Student: Which surface of the target, the quinol monooxygenase YgiN from Bacteroidota, does this nanobody cover?

The target sequence: MAQQTIVRIVAQATVEPSDWDAFRAMVRETKEIVAREGHERVLTHACYCDPATFQCLIVEAYANEAALLAHLQLIQPLSEKYRVNWQINRLDLLGPYSNETLAALTGNMDEGAWAHYEIQVPTE

The starting nanobody: QLQLVESGGGLVQAGGSLRLSCTASGSVYDMGWFRQGPGKEREFVAYILKKNGKTYYADSVKGRFTISRDNAKNTLYLQMNSLKSEDTAVYYCAATTKGRGYGFVWGKGTRVTVSS

Backbone model:
């Protein structure tokens, strides 16, 4: 089944309050990069924020693991440009990730701060 | 400003060996190698965790490549043996850092060309 390659991220984060404006600018520029990557590779990329608490929920979906890795390479200059301090508190990885990519994405996270759900419940 | 600088790439005959190095200019956590062959997507090669030193390898390089790191020198290594033409690629060092979300800092890459 073709959908068996889609990988998704749901991340909950706290942004350093003094970096809030920089974070929003970084998110805005990230959306421009996503538009250039195209809908066939980046299926979902959305950041929801609560400005009262500096908490964010980020939802991403990629056609496959290669598309995710390409995206991470493309956004790296924005991390250097904006230098936002923000902490991922929870990371949920959905879909058919390789063990290697799981290790790379979660290696510096505390035990219990991430989970992998490989199987999507079928809707057909 | 954290920078990753790779070295050790070059031209080598099939069956030969190369050793890649990557030096980080600041604090890093986990480190690894990715590669991008001509006309291909960037793909995972090898990864090593800071916490416990555990290593991960792509199936295509298992038994031929060895990743290691020297935390005192802030340097990552990739020993590549029994090289094949399929290993021709630009090799990128990658690292994770604290407080910058979930992404990699990438090096500029070093080119490895394996001639038959």
């Amino acid at each position: 089944m073709a959908q068996q390659t889609i990988v998704r991220i749901v991340a909950q984060a706290t942004v350093e309050p003094s970096d809030w404006d920089a974070f929003r600018a970084m998110v805005r520029e990230t959306k421009e990069i996503v538009a250039r990557e195209g809908h066939e590779r980046v299926l979902t990329h959305a950041c929801y924020c609560d400005p009262a608490t500096f908490q964010c929920l980020i939802v991403e979906a990629y056609a496959n693991e290669a598309a995710l890795l390409a995206h991470l390479q493309l956004i790296q200059p924005l991390s250097e440009k904006y230098r936002v301090n923000w902490q991922i508190n929870r990371l949920d990885l959905l879909g058919p990730y390789s063990n290697e990519t799981l290790a790379a994405l979660t290696g510096n996270m505390d035990e219990g701060a991430w989970a992998h759900y490989e199987i999507q419940v079928p809707t057909e | 400003q954290l920078q990753l600088v790779e070295s050790g790439g070059g031209l080598v005959q099939a069956g030969g060996s190369l050793r890649l190095s990557c030096t980080a200019s600041g604090s890093v956590y986990d480190m690894g190698w990715f590669r991008q062959g001509p006309g291909k997507e960037r793909e995972f090669v090898a990864y090593i965790l800071k916490k416990n030193g555990k290593t991960y390898y792509a199936d295509s390089v298992k038994g031929r490549f060895t990743i290691s790191r020297d935390n005192a020198k802030n340097t990552l290594y990739l020993q590549m043996n029994s090289l094949k033409s399929e290993d021709t690629a630009v090799y990128y060092c990658a690292a994770t850092t604290k407080g910058r979300g979930y992404g990699f800092v990438w090096g500029k890459g070093t080119r490895v060309t394996v001639s038959s």

Tutor: It covers the target's helices around Leu72 and Ala104 and neighbouring strands carrying Ile9, Glu60 and Trp86. Numbering is sequential along each chain, with no antibody scheme. Every structure and change in binding here is predicted, and none is measured.

Student: The first step changes the binder's tyrosine 29 to aspartate, glycine 99 to asparagine and glycine 101 to proline. What happens?

Tutor: Predicted binding is reduced. In the parent sequence, Tyr29 rests on target Asn108, and both glycines form backbone hydrogen bonds with target Trp86. The variant has no reliable placement. Proline may disturb that backbone pairing, but no substitution is isolated.

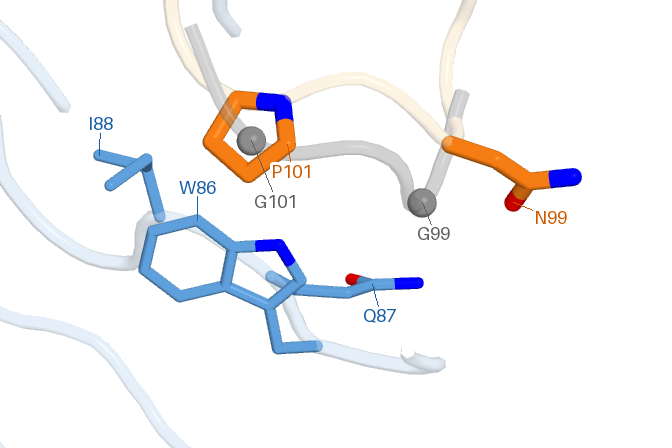
Glycine 99 to asparagine and glycine 101 to proline near target Trp86 and Ile88, with old side chains gray, new ones orange and target residues blue. The close-ups each come from a single predicted structure, whose polar contacts are dashed; the text follows the consensus of the predictions, so the two can differ.

Student: What about glycine 99 to aspartate, glycine 101 to leucine and tyrosine 102 to arginine?

Tutor: The modelled interaction gets much weaker, leaving the pose uncertain. Tyr102 normally lies against target Ile9, Ala11 and Ile88 and hydrogen-bonds to Glu60. That largely nonpolar pocket probably suits arginine poorly, though the glycine replacements may contribute.

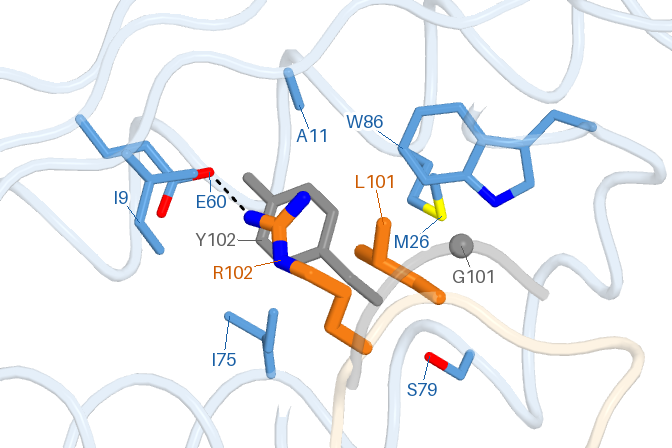
Tyrosine 102 to arginine and glycine 101 to leucine, with target Ile9, Glu60 and Trp86.

Student: And arginine 100 to leucine alone?

Tutor: It is predicted to be very harmful. Arg100 sits against target Arg83, despite their like charges, and hydrogen-bonds to the backbone of target Val84. Losing that bond may outweigh relieving the repulsion here, but no dependable pose shows it.

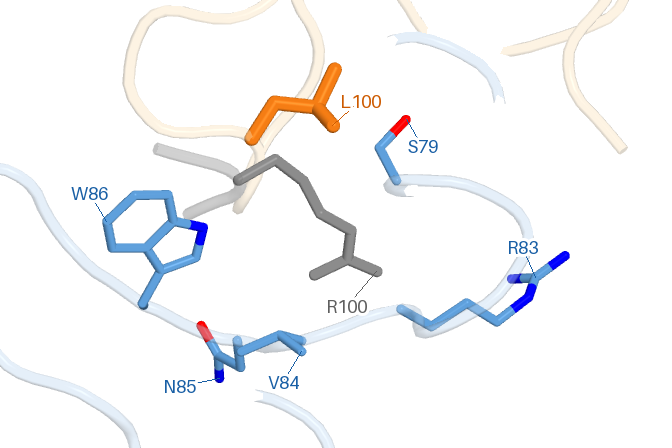
Arginine 100 to leucine, with target Arg83 and Val84.

Student: Tyrosine 47 to phenylalanine, arginine 100 to aspartate and tyrosine 102 to arginine?

Tutor: This is expected to be a far weaker binder, with no clear placement. Phenylalanine lacks the hydroxyl that Tyr47 offers the backbone of target Ala104, and the other replaced side chains also make hydrogen bonds, so the blame cannot be divided.

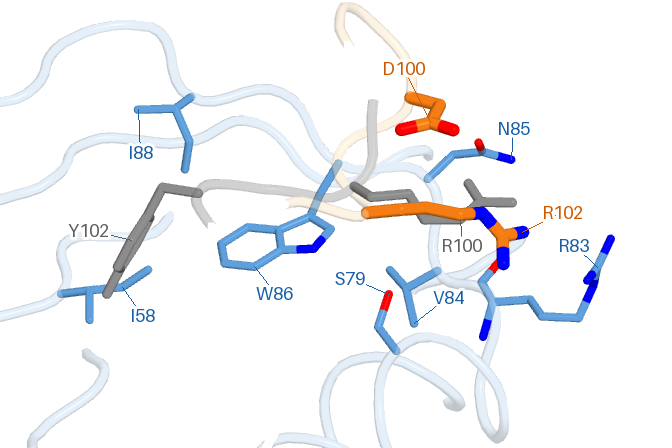
Tyrosine 102 to arginine and arginine 100 to aspartate, overlaid on the earlier pose near target Arg83 and Ile88.

Student: Aspartate 30 to serine, threonine 96 to glutamine and glycine 99 to tyrosine?

Tutor: Predicted binding is greatly reduced. Asp30 normally hydrogen-bonds to the backbone of target Asn108, a residue Thr96 only grazes. Losing that bond or crowding the loop could matter, but the variant cannot be placed reliably.

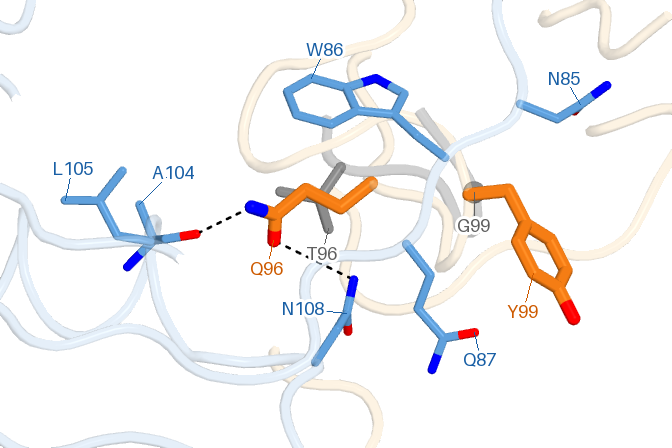
Glycine 99 to tyrosine and threonine 96 to glutamine, with target Trp86, Ala104 and Asn108.

Student: Tyrosine 29 to aspartate, arginine 100 to leucine and glycine 103 to leucine?

Tutor: Predicted binding is improved, and this becomes the parent sequence. Asp29 adds a hydrogen bond to target Asn108, Leu100 brushes target Ser79, and Leu103 lightly meets target Leu72, Ile75 and Trp86. Tyr102 trades target Ala11 for Leu91, and Trp106 gains a backbone hydrogen bond with target Gln76, while the glycines lose theirs with Trp86. Since Leu100 alone fares badly, one or both companions presumably compensate.

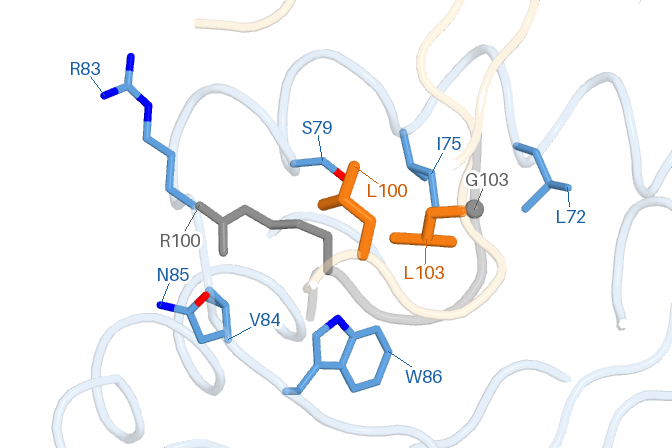
Arginine 100 to leucine and glycine 103 to leucine, with target Leu72, Ser79 and Trp86.

Student: From that parent sequence, valine 105 to tyrosine?

Tutor: The modelled interaction gets weaker. Valine hardly reaches target Gln76, whereas tyrosine lies against it and Glu80. However, binder Asp29 loses its hydrogen bond to target Asn108, which may offset the added packing.

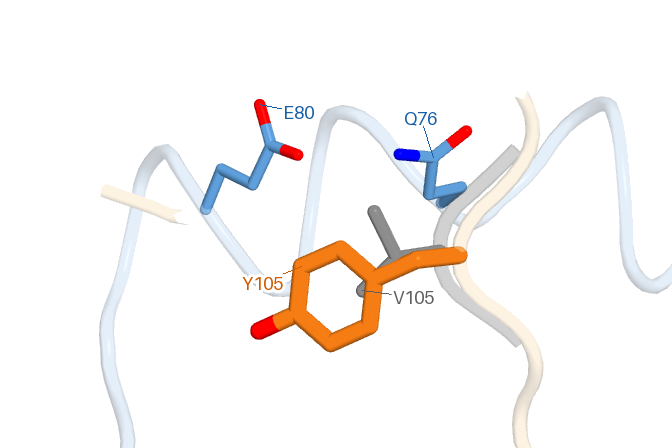
Valine 105 to tyrosine, with target Gln76 and Glu80.

Student: Lysine 51 to valine, tyrosine 56 to phenylalanine and tyrosine 102 to aspartate?

Tutor: This step is expected to reduce affinity sharply, and its pose is unresolved. Lys51 normally skims target Gly107, and Tyr56 covers target Glu100 and Ala103. The likeliest culprit, though not isolated, is Asp102, which would bring negative charge into the pocket beside target Glu60.

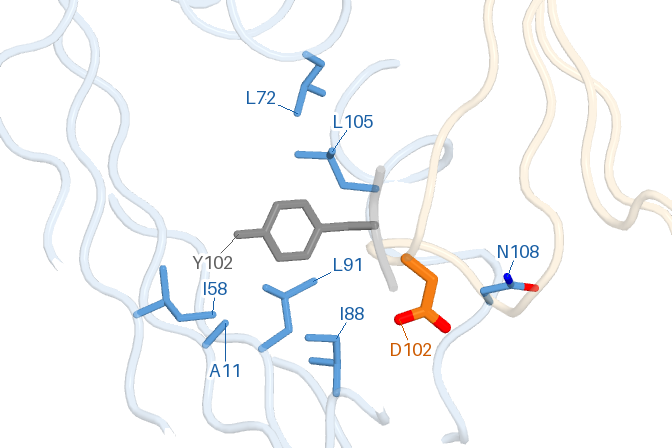
Tyrosine 102 to aspartate, overlaid on the earlier pose near target Leu72, Leu91 and Leu105.

Student: Tyrosine 47 to isoleucine, leucine 100 to isoleucine and phenylalanine 104 to valine?

Tutor: Together they are predicted to be very harmful. Both original rings contact target Ala104, and Phe104 also meets target Leu72. Smaller, branched side chains may leave gaps, although no trustworthy pose emerges.

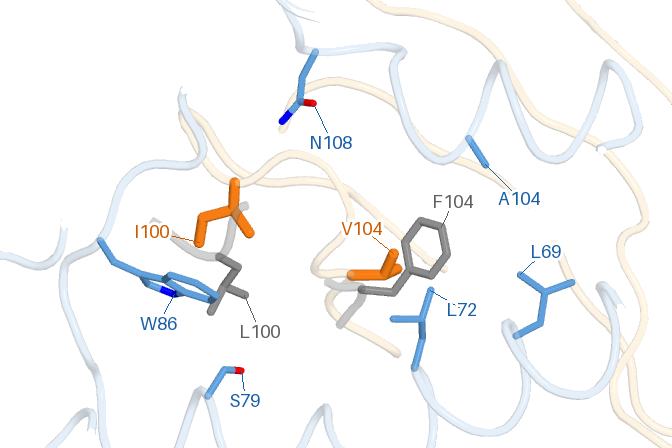
Phenylalanine 104 to valine and leucine 100 to isoleucine, with target Leu72, Ser79 and Ala104.

Student: What does phenylalanine 104 to tyrosine do?

Tutor: The modelled interaction gets much weaker, with no settled placement. Only a hydroxyl is added, suggesting that the nonpolar spot by target Leu72 and Ala104 lacks room or a hydrogen-bonding partner for it.

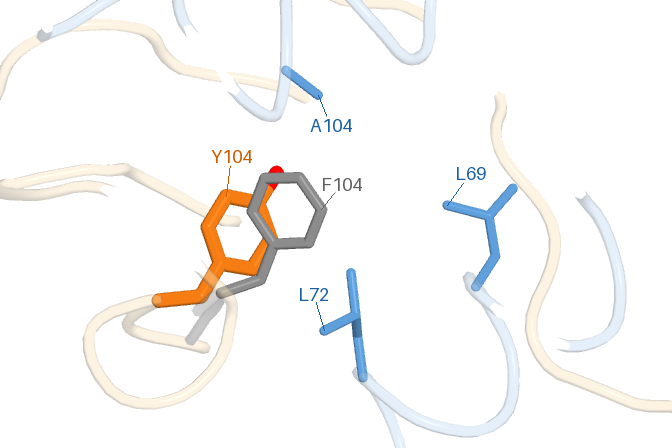
Phenylalanine 104 to tyrosine, with target Leu69, Leu72 and Ala104.

Student: And leucine 100 to glutamine?

Tutor: This is expected to be a much stronger binder and becomes the parent sequence. Where leucine merely brushes target Ser79, glutamine hydrogen-bonds with target Trp86, including its backbone. Binder Gly99 now pairs with the backbone of target Ile88, and Tyr102 adds packing against target Ala11 and Glu60. The neutral amide, both donor and acceptor, plausibly fastens the loop along the strand.

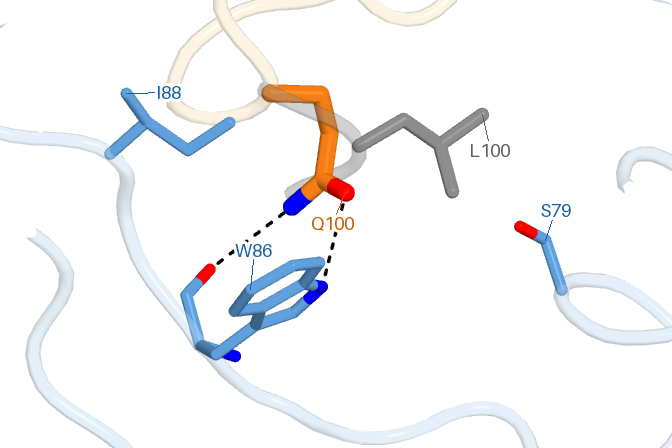
Leucine 100 to glutamine, with target Ser79, Trp86 and Ile88.

Student: Building on that, aspartate 30 to lysine?

Tutor: Predicted binding is greatly reduced. Asp30 nestles against target Gly107 and hydrogen-bonds to the backbone of Asn108. A long, positive side chain probably cannot take over that acceptor role, though its position is uncertain.

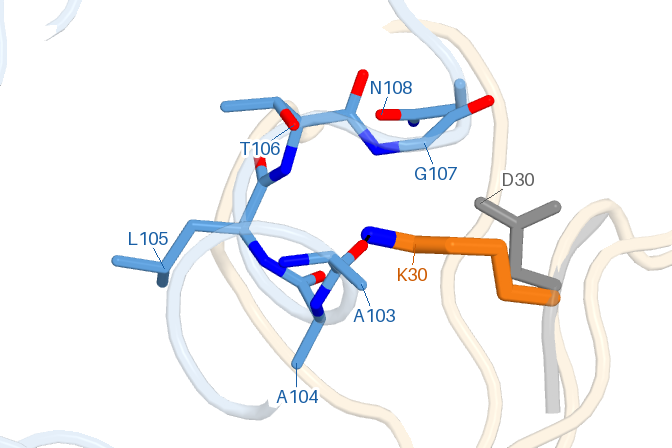
Aspartate 30 to lysine, with target Gly107 and Asn108.

Student: Tyrosine 56 to isoleucine?

Tutor: Predicted binding is essentially unchanged, so the parent sequence keeps tyrosine. Contact shifts from target Ala103 to Glu100, and binder Thr96 settles against target Asn108, apparently an even trade.

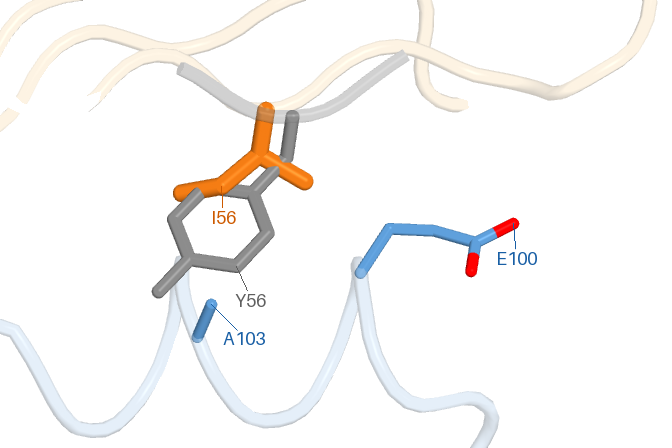
Tyrosine 56 to isoleucine, with target Glu100 and Ala103.

Student: How does tyrosine 47 to valine fare?

Tutor: It is expected to reduce affinity greatly. Tyrosine presses on target Ala104, while valine only grazes that residue, Glu100 and Ala103. It seems too short to cover this helix.

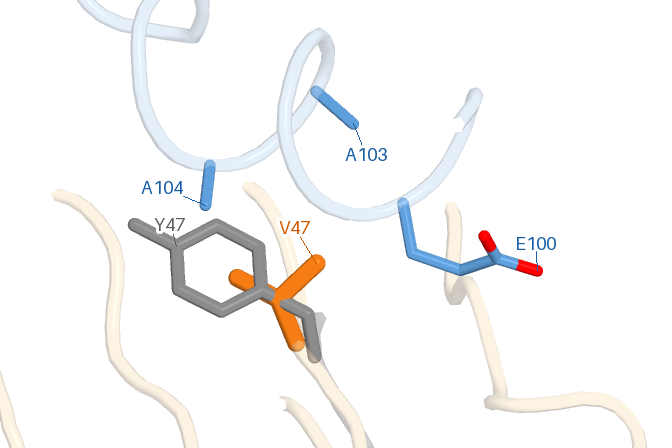
Tyrosine 47 to valine, with target Glu100, Ala103 and Ala104.

Student: Threonine 96 to glutamate, glycine 101 to threonine and leucine 103 to valine?

Tutor: The modelled interaction gets far weaker, without a credible pose. In the parent sequence, Thr96 and Gly101 make glancing contacts, while Leu103 now sits against target Trp86 and Ile88. Added charge, crowding or lost packing could each contribute.

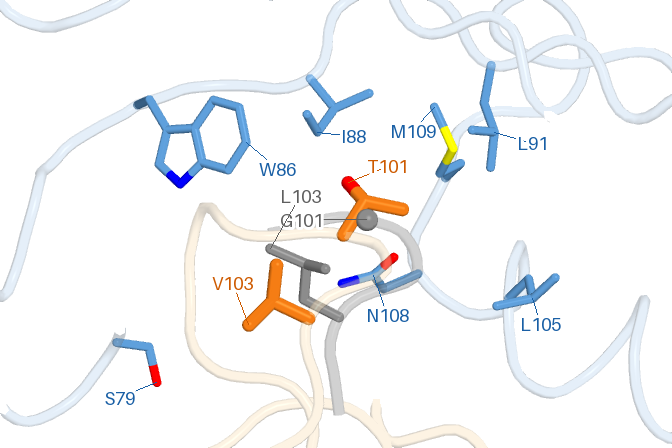
Glycine 101 to threonine and leucine 103 to valine, with target Trp86, Ile88 and Asn108.

Student: Tyrosine 102 to threonine?

Tutor: That is predicted to be very harmful. Tyr102 lies among target Ile9, Ala11, Leu72, Ile88, Leu91 and Leu105 and hydrogen-bonds to Glu60. The variant has no firm placement, but threonine presumably can neither fill the pocket nor reach that glutamate.

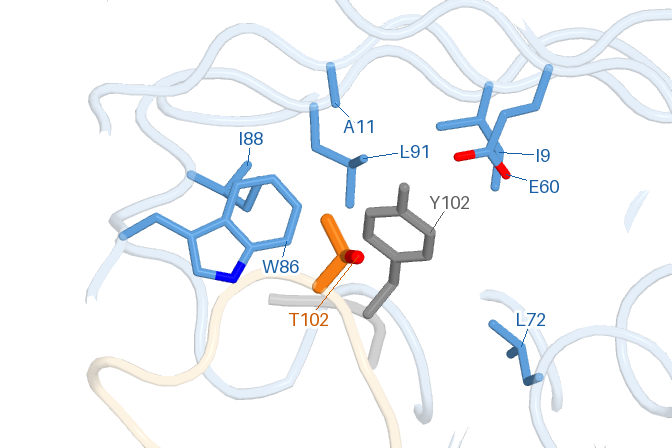
Tyrosine 102 to threonine, with target Ile9, Glu60, Leu72 and Ile88.

Student: Tyrosine 56 to histidine?

Tutor: This is expected to be a weaker binder. Both rings rest on target Ala103, so the contacts do not explain it. Since isoleucine is tolerated, histidine may be too polar.

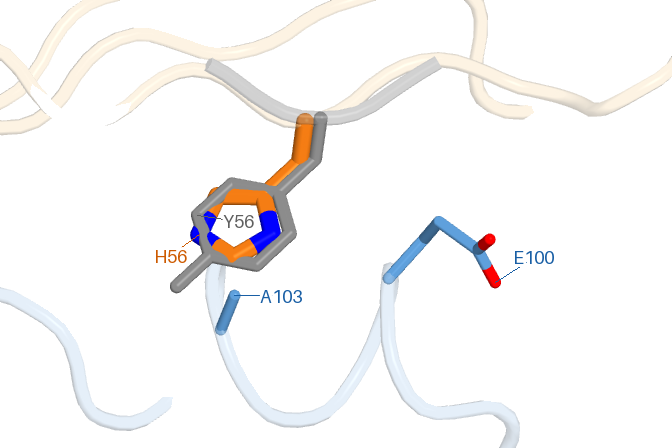
Tyrosine 56 to histidine, with target Glu100 and Ala103.

Student: Lysine 51 to histidine, tyrosine 56 to phenylalanine and leucine 103 to isoleucine?

Tutor: Predicted binding is sharply reduced. Position 51 still skims target Gly107 and position 56 still meets target Ala103, but Ile103 loses leucine's hold on target Trp86 and Ile88. That points to side-chain shape at 103 without isolating it.

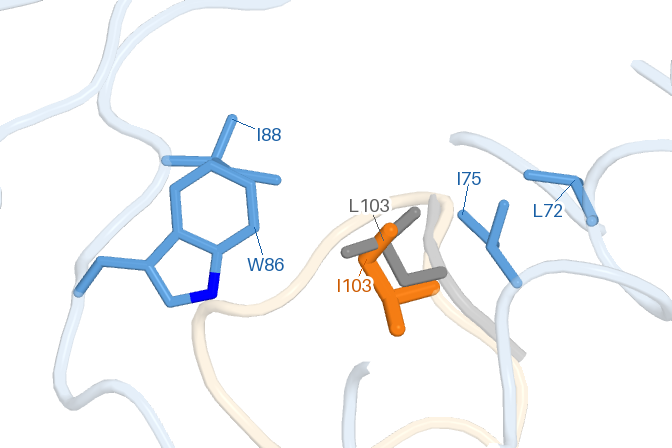
Leucine 103 to isoleucine, with target Trp86 and Ile88.

Student: Which design comes out best overall?

Tutor: The one carrying tyrosine 29 to aspartate, arginine 100 to glutamine and glycine 103 to leucine. It is expected to be a much stronger binder than the start, with a confidently modelled interface.

Its sequence: QLQLVESGGGLVQAGGSLRLSCTASGSVDDMGWFRQGPGKEREFVAYILKKNGKTYYADSVKGRFTISRDNAKNTLYLQMNSLKSEDTAVYYCAATTKGQGYLFVWGKGTRVTVSS

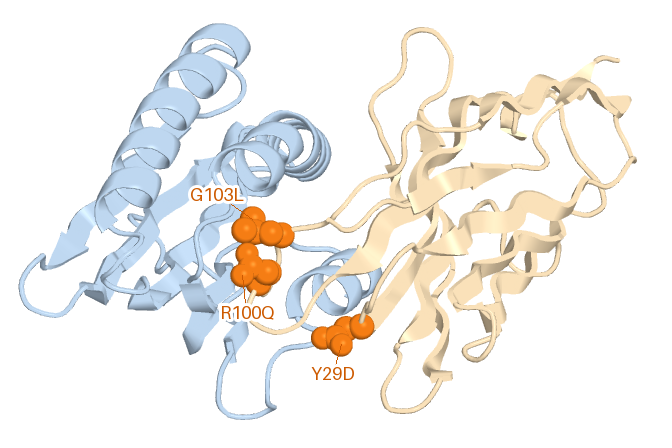
The final complex, with the target pale blue, the binder pale orange and side chains that differ from the start as orange spheres.

Student: So what does this target want from a binder?

Tutor: The predictions favor a loop combining nonpolar fit with well-placed hydrogen bonds. Binder Tyr102 fills the pocket and reaches target Glu60, Gln100 bonds to target Trp86, Gly99 pairs with target Ile88, and Leu103 and Phe104 supply hydrophobic packing. Around that loop, they favor a short acceptor at binder Asp30 and a large ring at Tyr47. Asp29 is supported only in combination, and position 56 accepts tyrosine or isoleucine better than histidine. They argue against shrinking Tyr47 or Tyr102, adding a hydroxyl to Phe104, or placing lysine at 30 or tyrosine at 105. Replacing Gly99, Gly101 or Leu103 also looks risky, though that evidence comes only from combined substitutions.